# Shaping a nanobody to the helices of a histidine kinase domain

A glutamate sits in the middle of a helical surface, flanked by leucine, alanine and methionine and by a spread of polar side chains. This surface belongs to the target, the dimerisation/phosphoacceptor domain of a signal transduction histidine kinase from a candidate division KSB1 bacterium. The binder was a nanobody of 126 residues. All structures and effects on binding described here came from a prediction model, and none from the bench.

Target sequence: MPSSNDPRAVLAKLAHDLRNPVNTAQLNLEAAEMLAAKSKDANAQRLAKHLRIAASEMQKLKELVIKATEQL

Starting nanobody: QVQLQESGGGLVQAGGSLRLSCAASGSTSGIIVMGWYRQAPGKEREFVAGISRRGNTDYADSVKGRFTISRDNAKNTVYLQMNSLKPEDTAVYYCAVATLNAVGYFGFGGGGYNYWGQGTQVTVSS

Structure prediction before any mutation:
């Protein structure tokens, strides 16, 4: 039985535990961006841009975790 | 209103491959995520794979590395490429979408899917 101190087991558990919250955040940011983009109001357009940036950073986080586990 | 039409199911031997398609029609501009669920006899419907409008994906652990979800946004169509099929993959496969009209929490496997197809049977023989 692998110990809780095994770095490979710890990283695998962390990557697994992060999957759902990261994916959920990305989906809700995409939905919010779609709603904001429906308005031509200048504030709605700025909000859509901020939401797109937040979603992009969440995708980068997901990819960094995946890349780290592939290097084990 | 969104209508979903699955195709591509059938009978295949273990180790084989199938490609499922699901075309969405109607009011498709609000679709956030398209995905696949499956239900074997006597079991609960389970999440298989999902893909967002921007191409972000998630998979059930049981299918990772064997199944690939993809999407053609111009055709409002999602595909599920199923390789290395096992008898345990035998089920009715349902296409589902979540739209902006849905009430509640959006997640790939966590809910929010408010339109469902009729299902297509996949049978994997040993």
């Amino acid at each position: 039985m692998p110990s809780s101190n095994d770095p490979r087991a710890v990283l695998a558990k962390l990557a697994h535990d992060l999957r759902n919250p990261v994916n959920t955040a990305q989906l809700n940011l995409e939905a919010a961006e779609m709603l904001a983009a429906k308005s031509k109001d200048a504030n709605a357009q700025r909000l859509a841009k901020h939401l797109r940036i937040a979603a992009s950073e969440m995708q980068k986080l997901k990819e960094l975790v995946i890349k780290a586990t592939e290097q084990l | 209103q969104v209508q979903l039409q699955e195709s591509g199911g059938g009978l295949v031997q273990a180790g084989g491959s199938l490609r499922l398609s699901c075309a969405a029609s109607g009011s498709t501009s609000g679709i956030i995520v398209m995905g696949w669920y499956r239900q074997a006899p006597g079991k609960e419907r389970e999440f298989v794979a999902g893909i967002s409008r921007r191409g972000n994906t998630d998979y059930a652990d049981s299918v990772k590395g064997r199944f690939t979800i993809s999407r053609d946004n111009a055709k409002n169509t999602v595909y599920l490429q199923m390789n290395s099929l096992k008898p345990e993959d035998t089920a009715v496969y349902y296409c589902a979408v979540a739209t902006l009209n849905a009430v509640g929490y959006f997640g790939f496997g966590g809910g929010g899917y408010n339109y469902w197809g009729q299902g297509t049977q996949v049978t994997v023989s040993s």

Residues are numbered sequentially along each chain, without an antibody numbering scheme. At the start, the nanobody's CDR2 loop surrounded that glutamate, Glu30, while CDR1 and CDR3 rested on the target's Ala31 and Met34. CDR3 also extended along the helix to Asn23. Each variant was made from the best design so far and compared with it.

## L100N

Leu100, in CDR3, packed against the target's Ala31, Met34 and Leu35. With asparagine there, the prediction was essentially unchanged, and the starting design was retained. Asn100 still touched Met34 and Leu35, while the nanobody's Tyr105 and Gly107 made new backbone hydrogen bonds to the target's Asn28 and Thr24. This rearrangement may have offset the loss of a hydrophobic side chain.

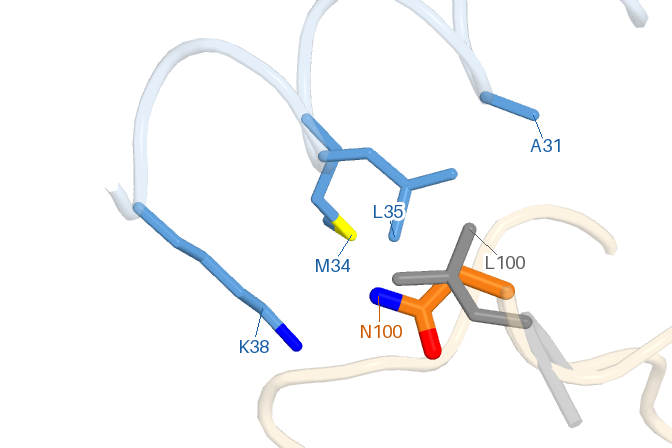
L100N beside the target's Ala31, Met34, Leu35 and Lys38, with the old side chain gray, the new one orange and target residues blue. Here and below, any dashes link polar atoms that lie close in one sampled model; the text follows the consensus of the predictions, so the two can differ.

## G30A and F108K

Gly30 of CDR1 only grazed the target's Met34, whereas Phe108 of CDR3 lay against its Asn23 and Leu27. The double variant was less likely to bind, by the model, and was dropped. No reliable pose emerged. Replacing an aromatic ring with a charge beside a leucine is a plausible cause, but the changes were not tested separately.

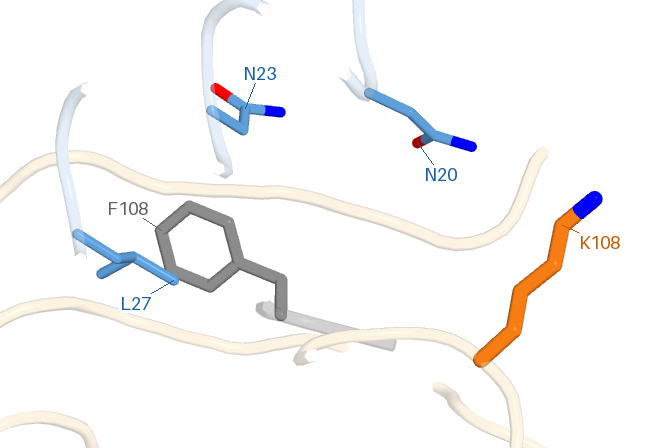
F108K near the target's Asn20, Asn23 and Leu27, with the variant laid onto the earlier design's pose.

## S52Y

The nanobody's Ser52, in CDR2, hydrogen-bonded to the target's Glu30. Tyrosine was expected to give a weaker binder and was not kept. The model could not place this variant with confidence. Both side chains carry a hydroxyl, but tyrosine holds it at the end of a large ring, which probably could not fit where serine had.

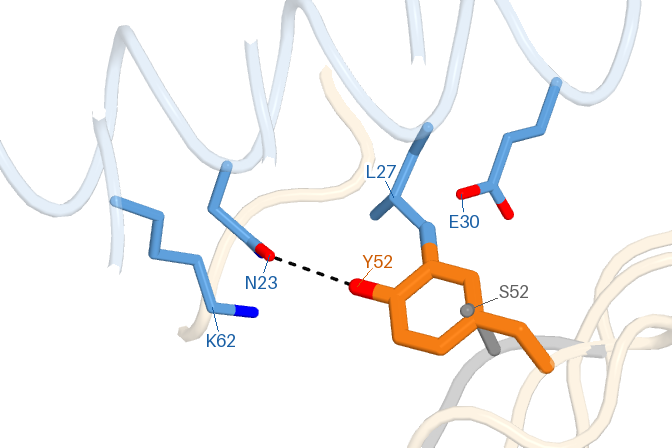
S52Y with the target's Asn23, Leu27, Glu30 and Lys62.

## V33A

Val33 of CDR1 made only marginal contact with the target's Leu27. Shortening it to alanine left the predicted binding about level, so valine stayed. Ala33 was similarly peripheral, and CDR3 shifted its backbone hydrogen bonds much as it had with L100N. Valine's extra methyl groups apparently contributed little in this design.

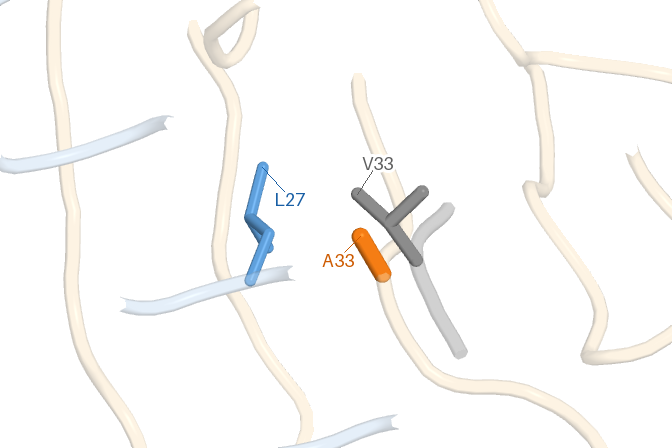
V33A beside the target's Leu27.

## G30L

The nanobody's Gly30, at the fringe of the target's Met34, was next replaced by leucine. The variant came out neither ahead nor behind in the prediction and was set aside. Leu30 merely brushed the target's Met34 and Lys38, probably burying too little surface to matter.

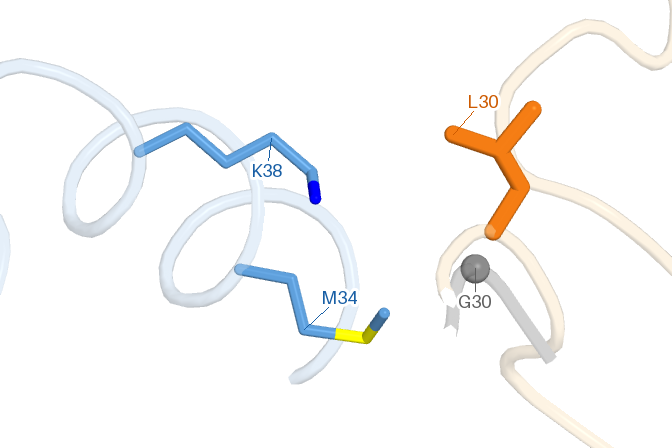
G30L near the target's Met34 and Lys38.

## F106N

Phe106 of CDR3 packed on the target's Asn28 and Ala31 and made a backbone hydrogen bond to Asn28. Asparagine was predicted to stabilize the complex, and this variant became the best design so far.

Asn106 hydrogen-bonded to a different part of the target helix, at Asn20. The neighboring Tyr105 left the target's Thr24, settled on Leu27 and took over the backbone bond to Asn28. In CDR2, Asn56 gained packing on the target's Gln59. An amide can both donate and accept hydrogen bonds, so it probably suited a loop arrangement that brought position 106 toward polar surface.

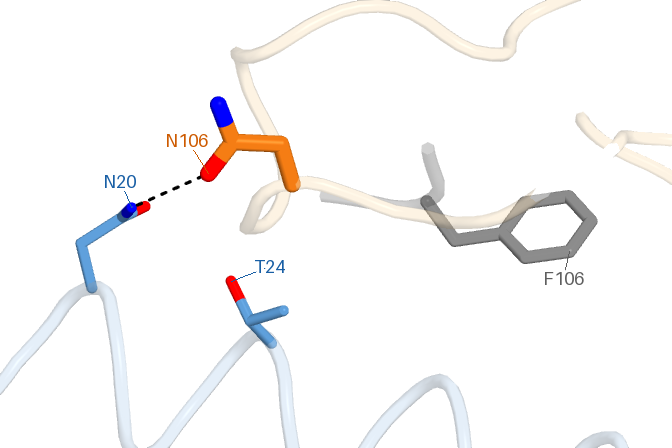
F106N with the target's Asn20 and Thr24, the old binder laid onto the new pose.

## Y59N

The nanobody's Tyr59, in CDR2, scarcely reached the target's Arg19. Asparagine made no clear difference to the prediction and was not adopted. It remained just as remote, suggesting that this position lay outside the working interface.

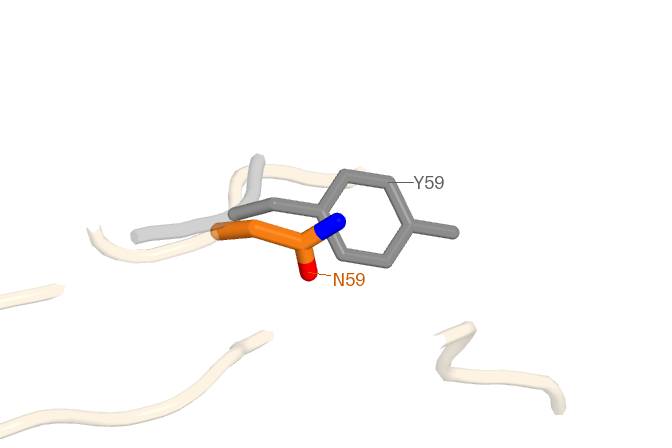
Y59N, with no target residue close enough to be drawn.

## R53Y and N56S

In CDR2, Arg53 packed on the target's Met34. Asn56 lay against its Gln26 and Gln59 and hydrogen-bonded to Glu30 and Gln59. With tyrosine and serine in their places, the design was more likely to bind, by the model, and both changes were carried forward.

Tyr53 kept the Met34 contact and added a backbone hydrogen bond to Glu30. Ser56 gave up Glu30 but bonded to the target's Gln59 and Lys62. Aromatic rings pack well against methionine, and a small hydroxyl can fit between long polar side chains. Either change, or both, could have accounted for the gain.

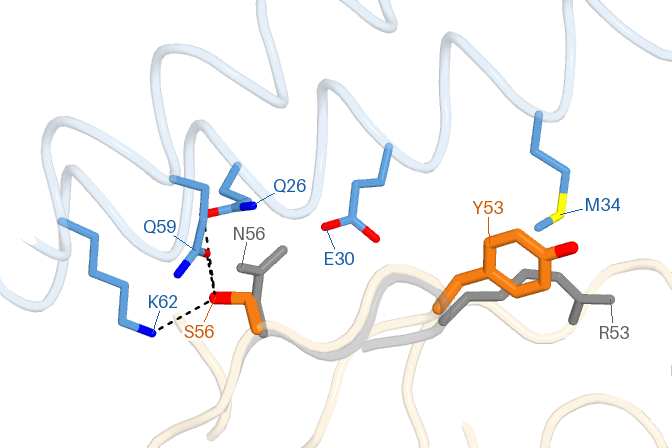
R53Y and N56S among the target's Gln26, Glu30, Met34, Gln59 and Lys62.

## Y105R

By now Tyr105 of CDR3 covered the target's Leu27, Asn28 and Ala31, with its backbone bonded to Asn28. Arginine was expected to bind about equally well, and tyrosine was retained. Arg105 made only a glancing contact with the target's Thr24, and Asn106 lost its bond to Asn20. However, the nanobody's Val103 moved onto Leu27 and Gly104 supplied the backbone bond to Asn28. This glycine-rich loop seemed able to meet the same target residues in more than one way.

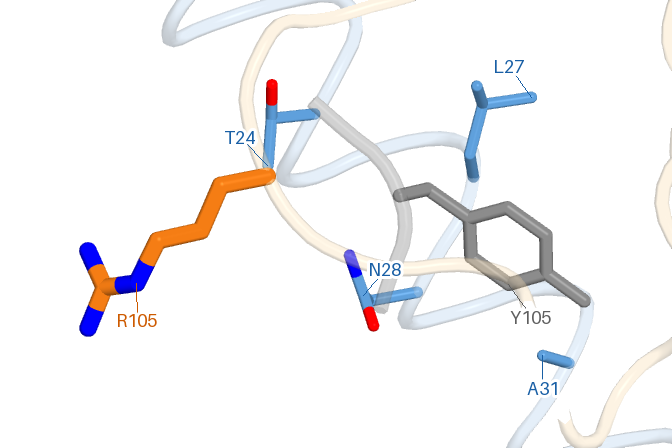
Y105R with the target's Thr24, Leu27, Asn28 and Ala31.

## I32P

Ile32 of CDR1 packed against the target's Ala31 and Met34. The proline variant came out ahead in the prediction and became the best design so far. Pro32 touched the same residues, and no new contact explained the gain. Proline restricts the backbone, so it may have held the loop in a suitable shape while preserving a nonpolar surface.

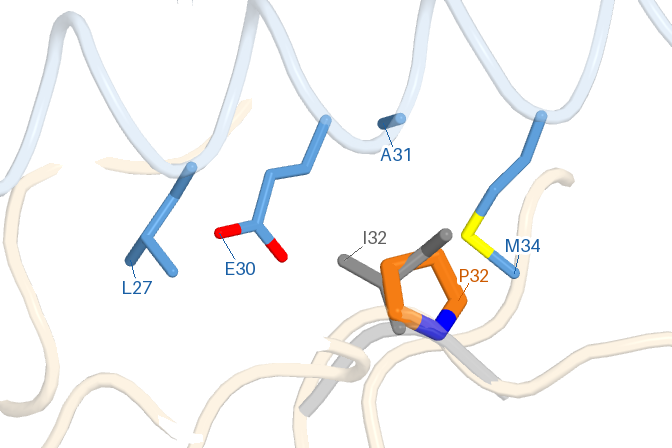
I32P beside the target's Leu27, Glu30, Ala31 and Met34.

## S52T and L100I

The nanobody's Ser52 bonded to the target's Glu30, and Leu100 rested on its Ala31, Met34 and Leu35. Together, these conservative changes were predicted to destabilize the complex, and neither was kept.

Thr52 and Ile100 preserved the contacts of their predecessors, but other nanobody residues lost theirs. Ser29 no longer bonded to the target's Lys38, Pro32 left Ala31, and the Tyr53 backbone released Glu30. Both new side chains branch next to the backbone, and either might have nudged the neighboring loops out of place.

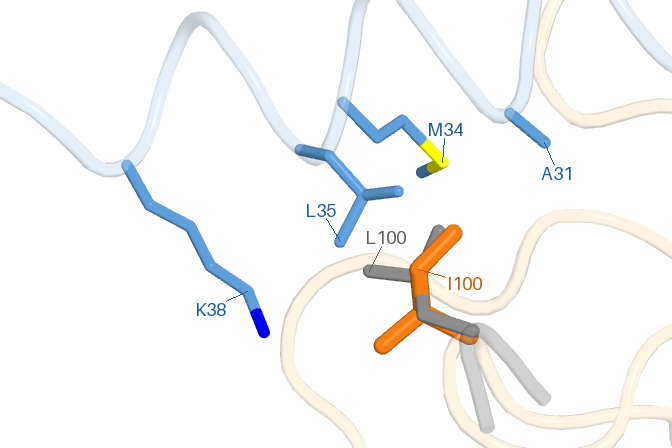
L100I with the target's Ala31, Met34, Leu35 and Lys38.

## V33D

The nanobody's Val33 now packed on the target's Leu27. With aspartate, the design was expected to be a weaker binder, so valine stayed. Asp33 still lay against Leu27. Since alanine had been tolerated earlier, the likely problem was the cost of removing water from a carboxylate beside a hydrophobic residue.

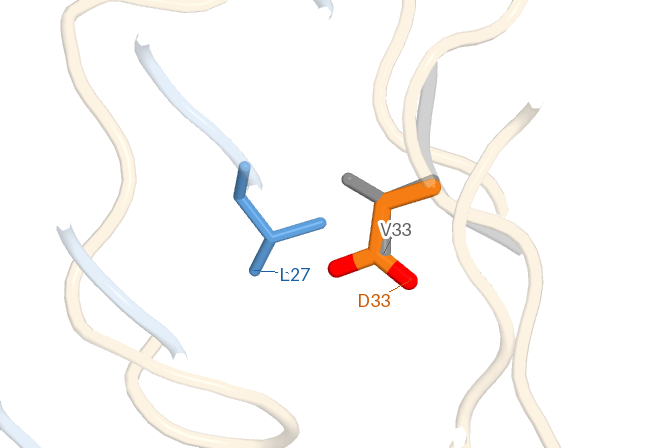
V33D beside the target's Leu27.

## P32N and S56N

The nanobody's Pro32 packed on the target's Ala31 and Met34, while Ser56 hydrogen-bonded to its Gln26, Gln59 and Lys62. Asparagine at both positions put the variant far behind in the prediction, and it was discarded.

Asn32 lost Ala31, and Asn56 exchanged serine's hydrogen bonds for a bond to the target's Glu30. The bonds made by the nanobody's Ser29 and by the Tyr53 and Tyr105 backbones also disappeared. Asn56 had been present in earlier best designs, so it was not inherently incompatible. Losing proline's shape and serine's network together may have loosened the whole interface, though their shares could not be separated.

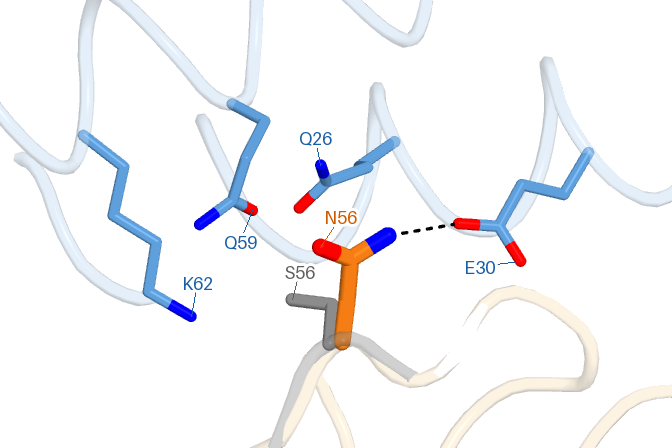
S56N among the target's Gln26, Glu30, Gln59 and Lys62.

## S56K

Here Ser56, with its bonds to the target's Gln26, Gln59 and Lys62, was changed alone. The lysine variant was much less likely to bind, by the model, and was rejected. Lys56 packed on the glutamines without hydrogen-bonding to them, and the nanobody's Thr57 lost its backbone bond to Lys62. A long, positively charged side chain probably fitted poorly in this confined spot beside a target lysine.

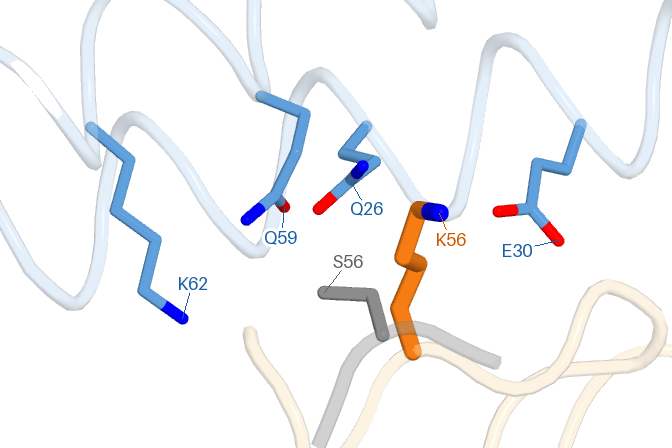
S56K among the target's Gln26, Glu30, Gln59 and Lys62.

## L100E

Leu100 of CDR3 still covered the target's Ala31, Met34 and Leu35. Glutamate was predicted to destabilize the complex and was not carried forward. Glu100 formed a salt bridge with the target's Lys38, but of the original patch it touched only Leu35. An exposed ion pair apparently did not repay the lost packing. Neutral asparagine, tolerated in the starting design, had kept hold of Met34.

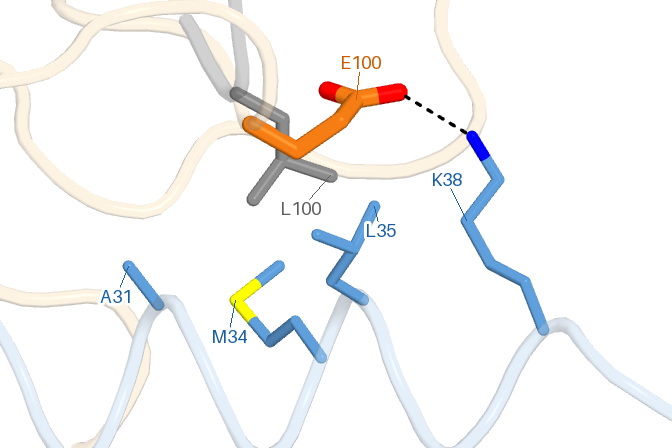
L100E with the target's Ala31, Met34, Leu35 and Lys38.

## Y53D

The nanobody's Tyr53 packed on the target's Met34 and bonded through its backbone to Glu30. Aspartate came out behind in the prediction, so tyrosine remained. Asp53 still touched Met34 but lost the backbone bond. Unlike arginine or tyrosine, it offered little nonpolar surface, and its negative charge was probably unwelcome near Glu30.

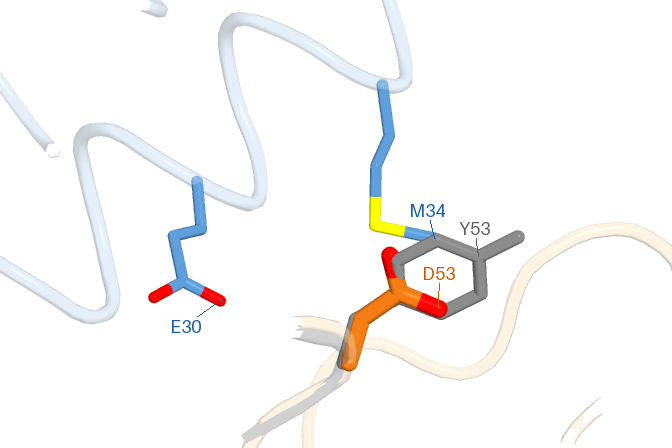
Y53D beside the target's Glu30 and Met34.

## G30Y

Gly30 of CDR1 remained at the margin of the target's Met34. Tyrosine there was expected to make a weaker binder and was not kept. Tyr30 packed on Met34, but the nanobody's Ser29 lost the target's Lys38, Pro32 lost Ala31, and the Tyr53 backbone lost Glu30. Leucine had been neutral in the starting design, so the rigid ring may have crowded contacts that had developed since then.

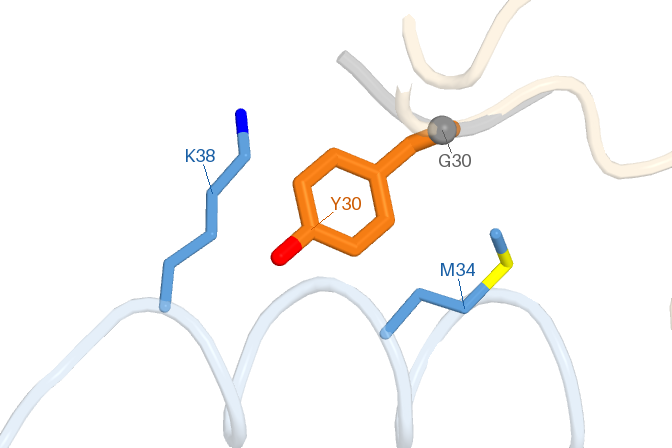
G30Y near the target's Met34 and Lys38.

## The resulting design

The best design overall carried I32P, R53Y, N56S and F106N. By the model it was far more likely to bind than the starting nanobody, although its interface was predicted with only moderate confidence.

Final nanobody: QVQLQESGGGLVQAGGSLRLSCAASGSTSGIPVMGWYRQAPGKEREFVAGISYRGSTDYADSVKGRFTISRDNAKNTVYLQMNSLKPEDTAVYYCAVATLNAVGYNGFGGGGYNYWGQGTQVTVSS

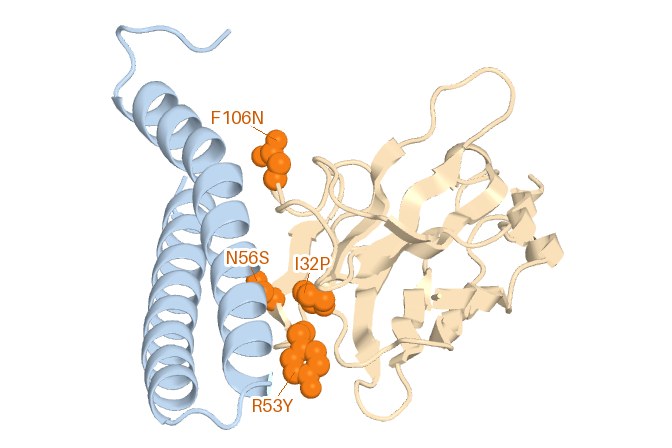
The whole final complex, with the target pale blue, the binder pale orange and side chains that differ from the start as orange spheres.

## What this target wants from a binder

The predictions favored a compact, polar CDR2 around the target's Glu30, held by the nanobody's Ser52 and the backbones of Tyr53 and Arg54. Serine suited position 56, between the target's Gln26, Gln59 and Lys62. Salt bridges from the nanobody's Arg54 to the target's Glu33, and from Asp58 to Arg19, were present in both the starting and final designs but were never tested.

On the target's Leu27, Ala31, Met34 and Leu35, the model favored uncharged packing partners: proline at nanobody position 32, a small nonpolar residue at 33, tyrosine at 53 and leucine at 100. The evidence for Phe108 was less direct. In CDR3, asparagine was preferred to phenylalanine at 106, and position 105 tolerated arginine as its neighbors took over its contacts.

The predictions argued against acidic residues at nanobody positions 33, 53 and 100, tyrosine at 30 or 52, and lysine at 56. A new contact, even a salt bridge, was no predicted advantage when it displaced the packing and hydrogen bonds already in place.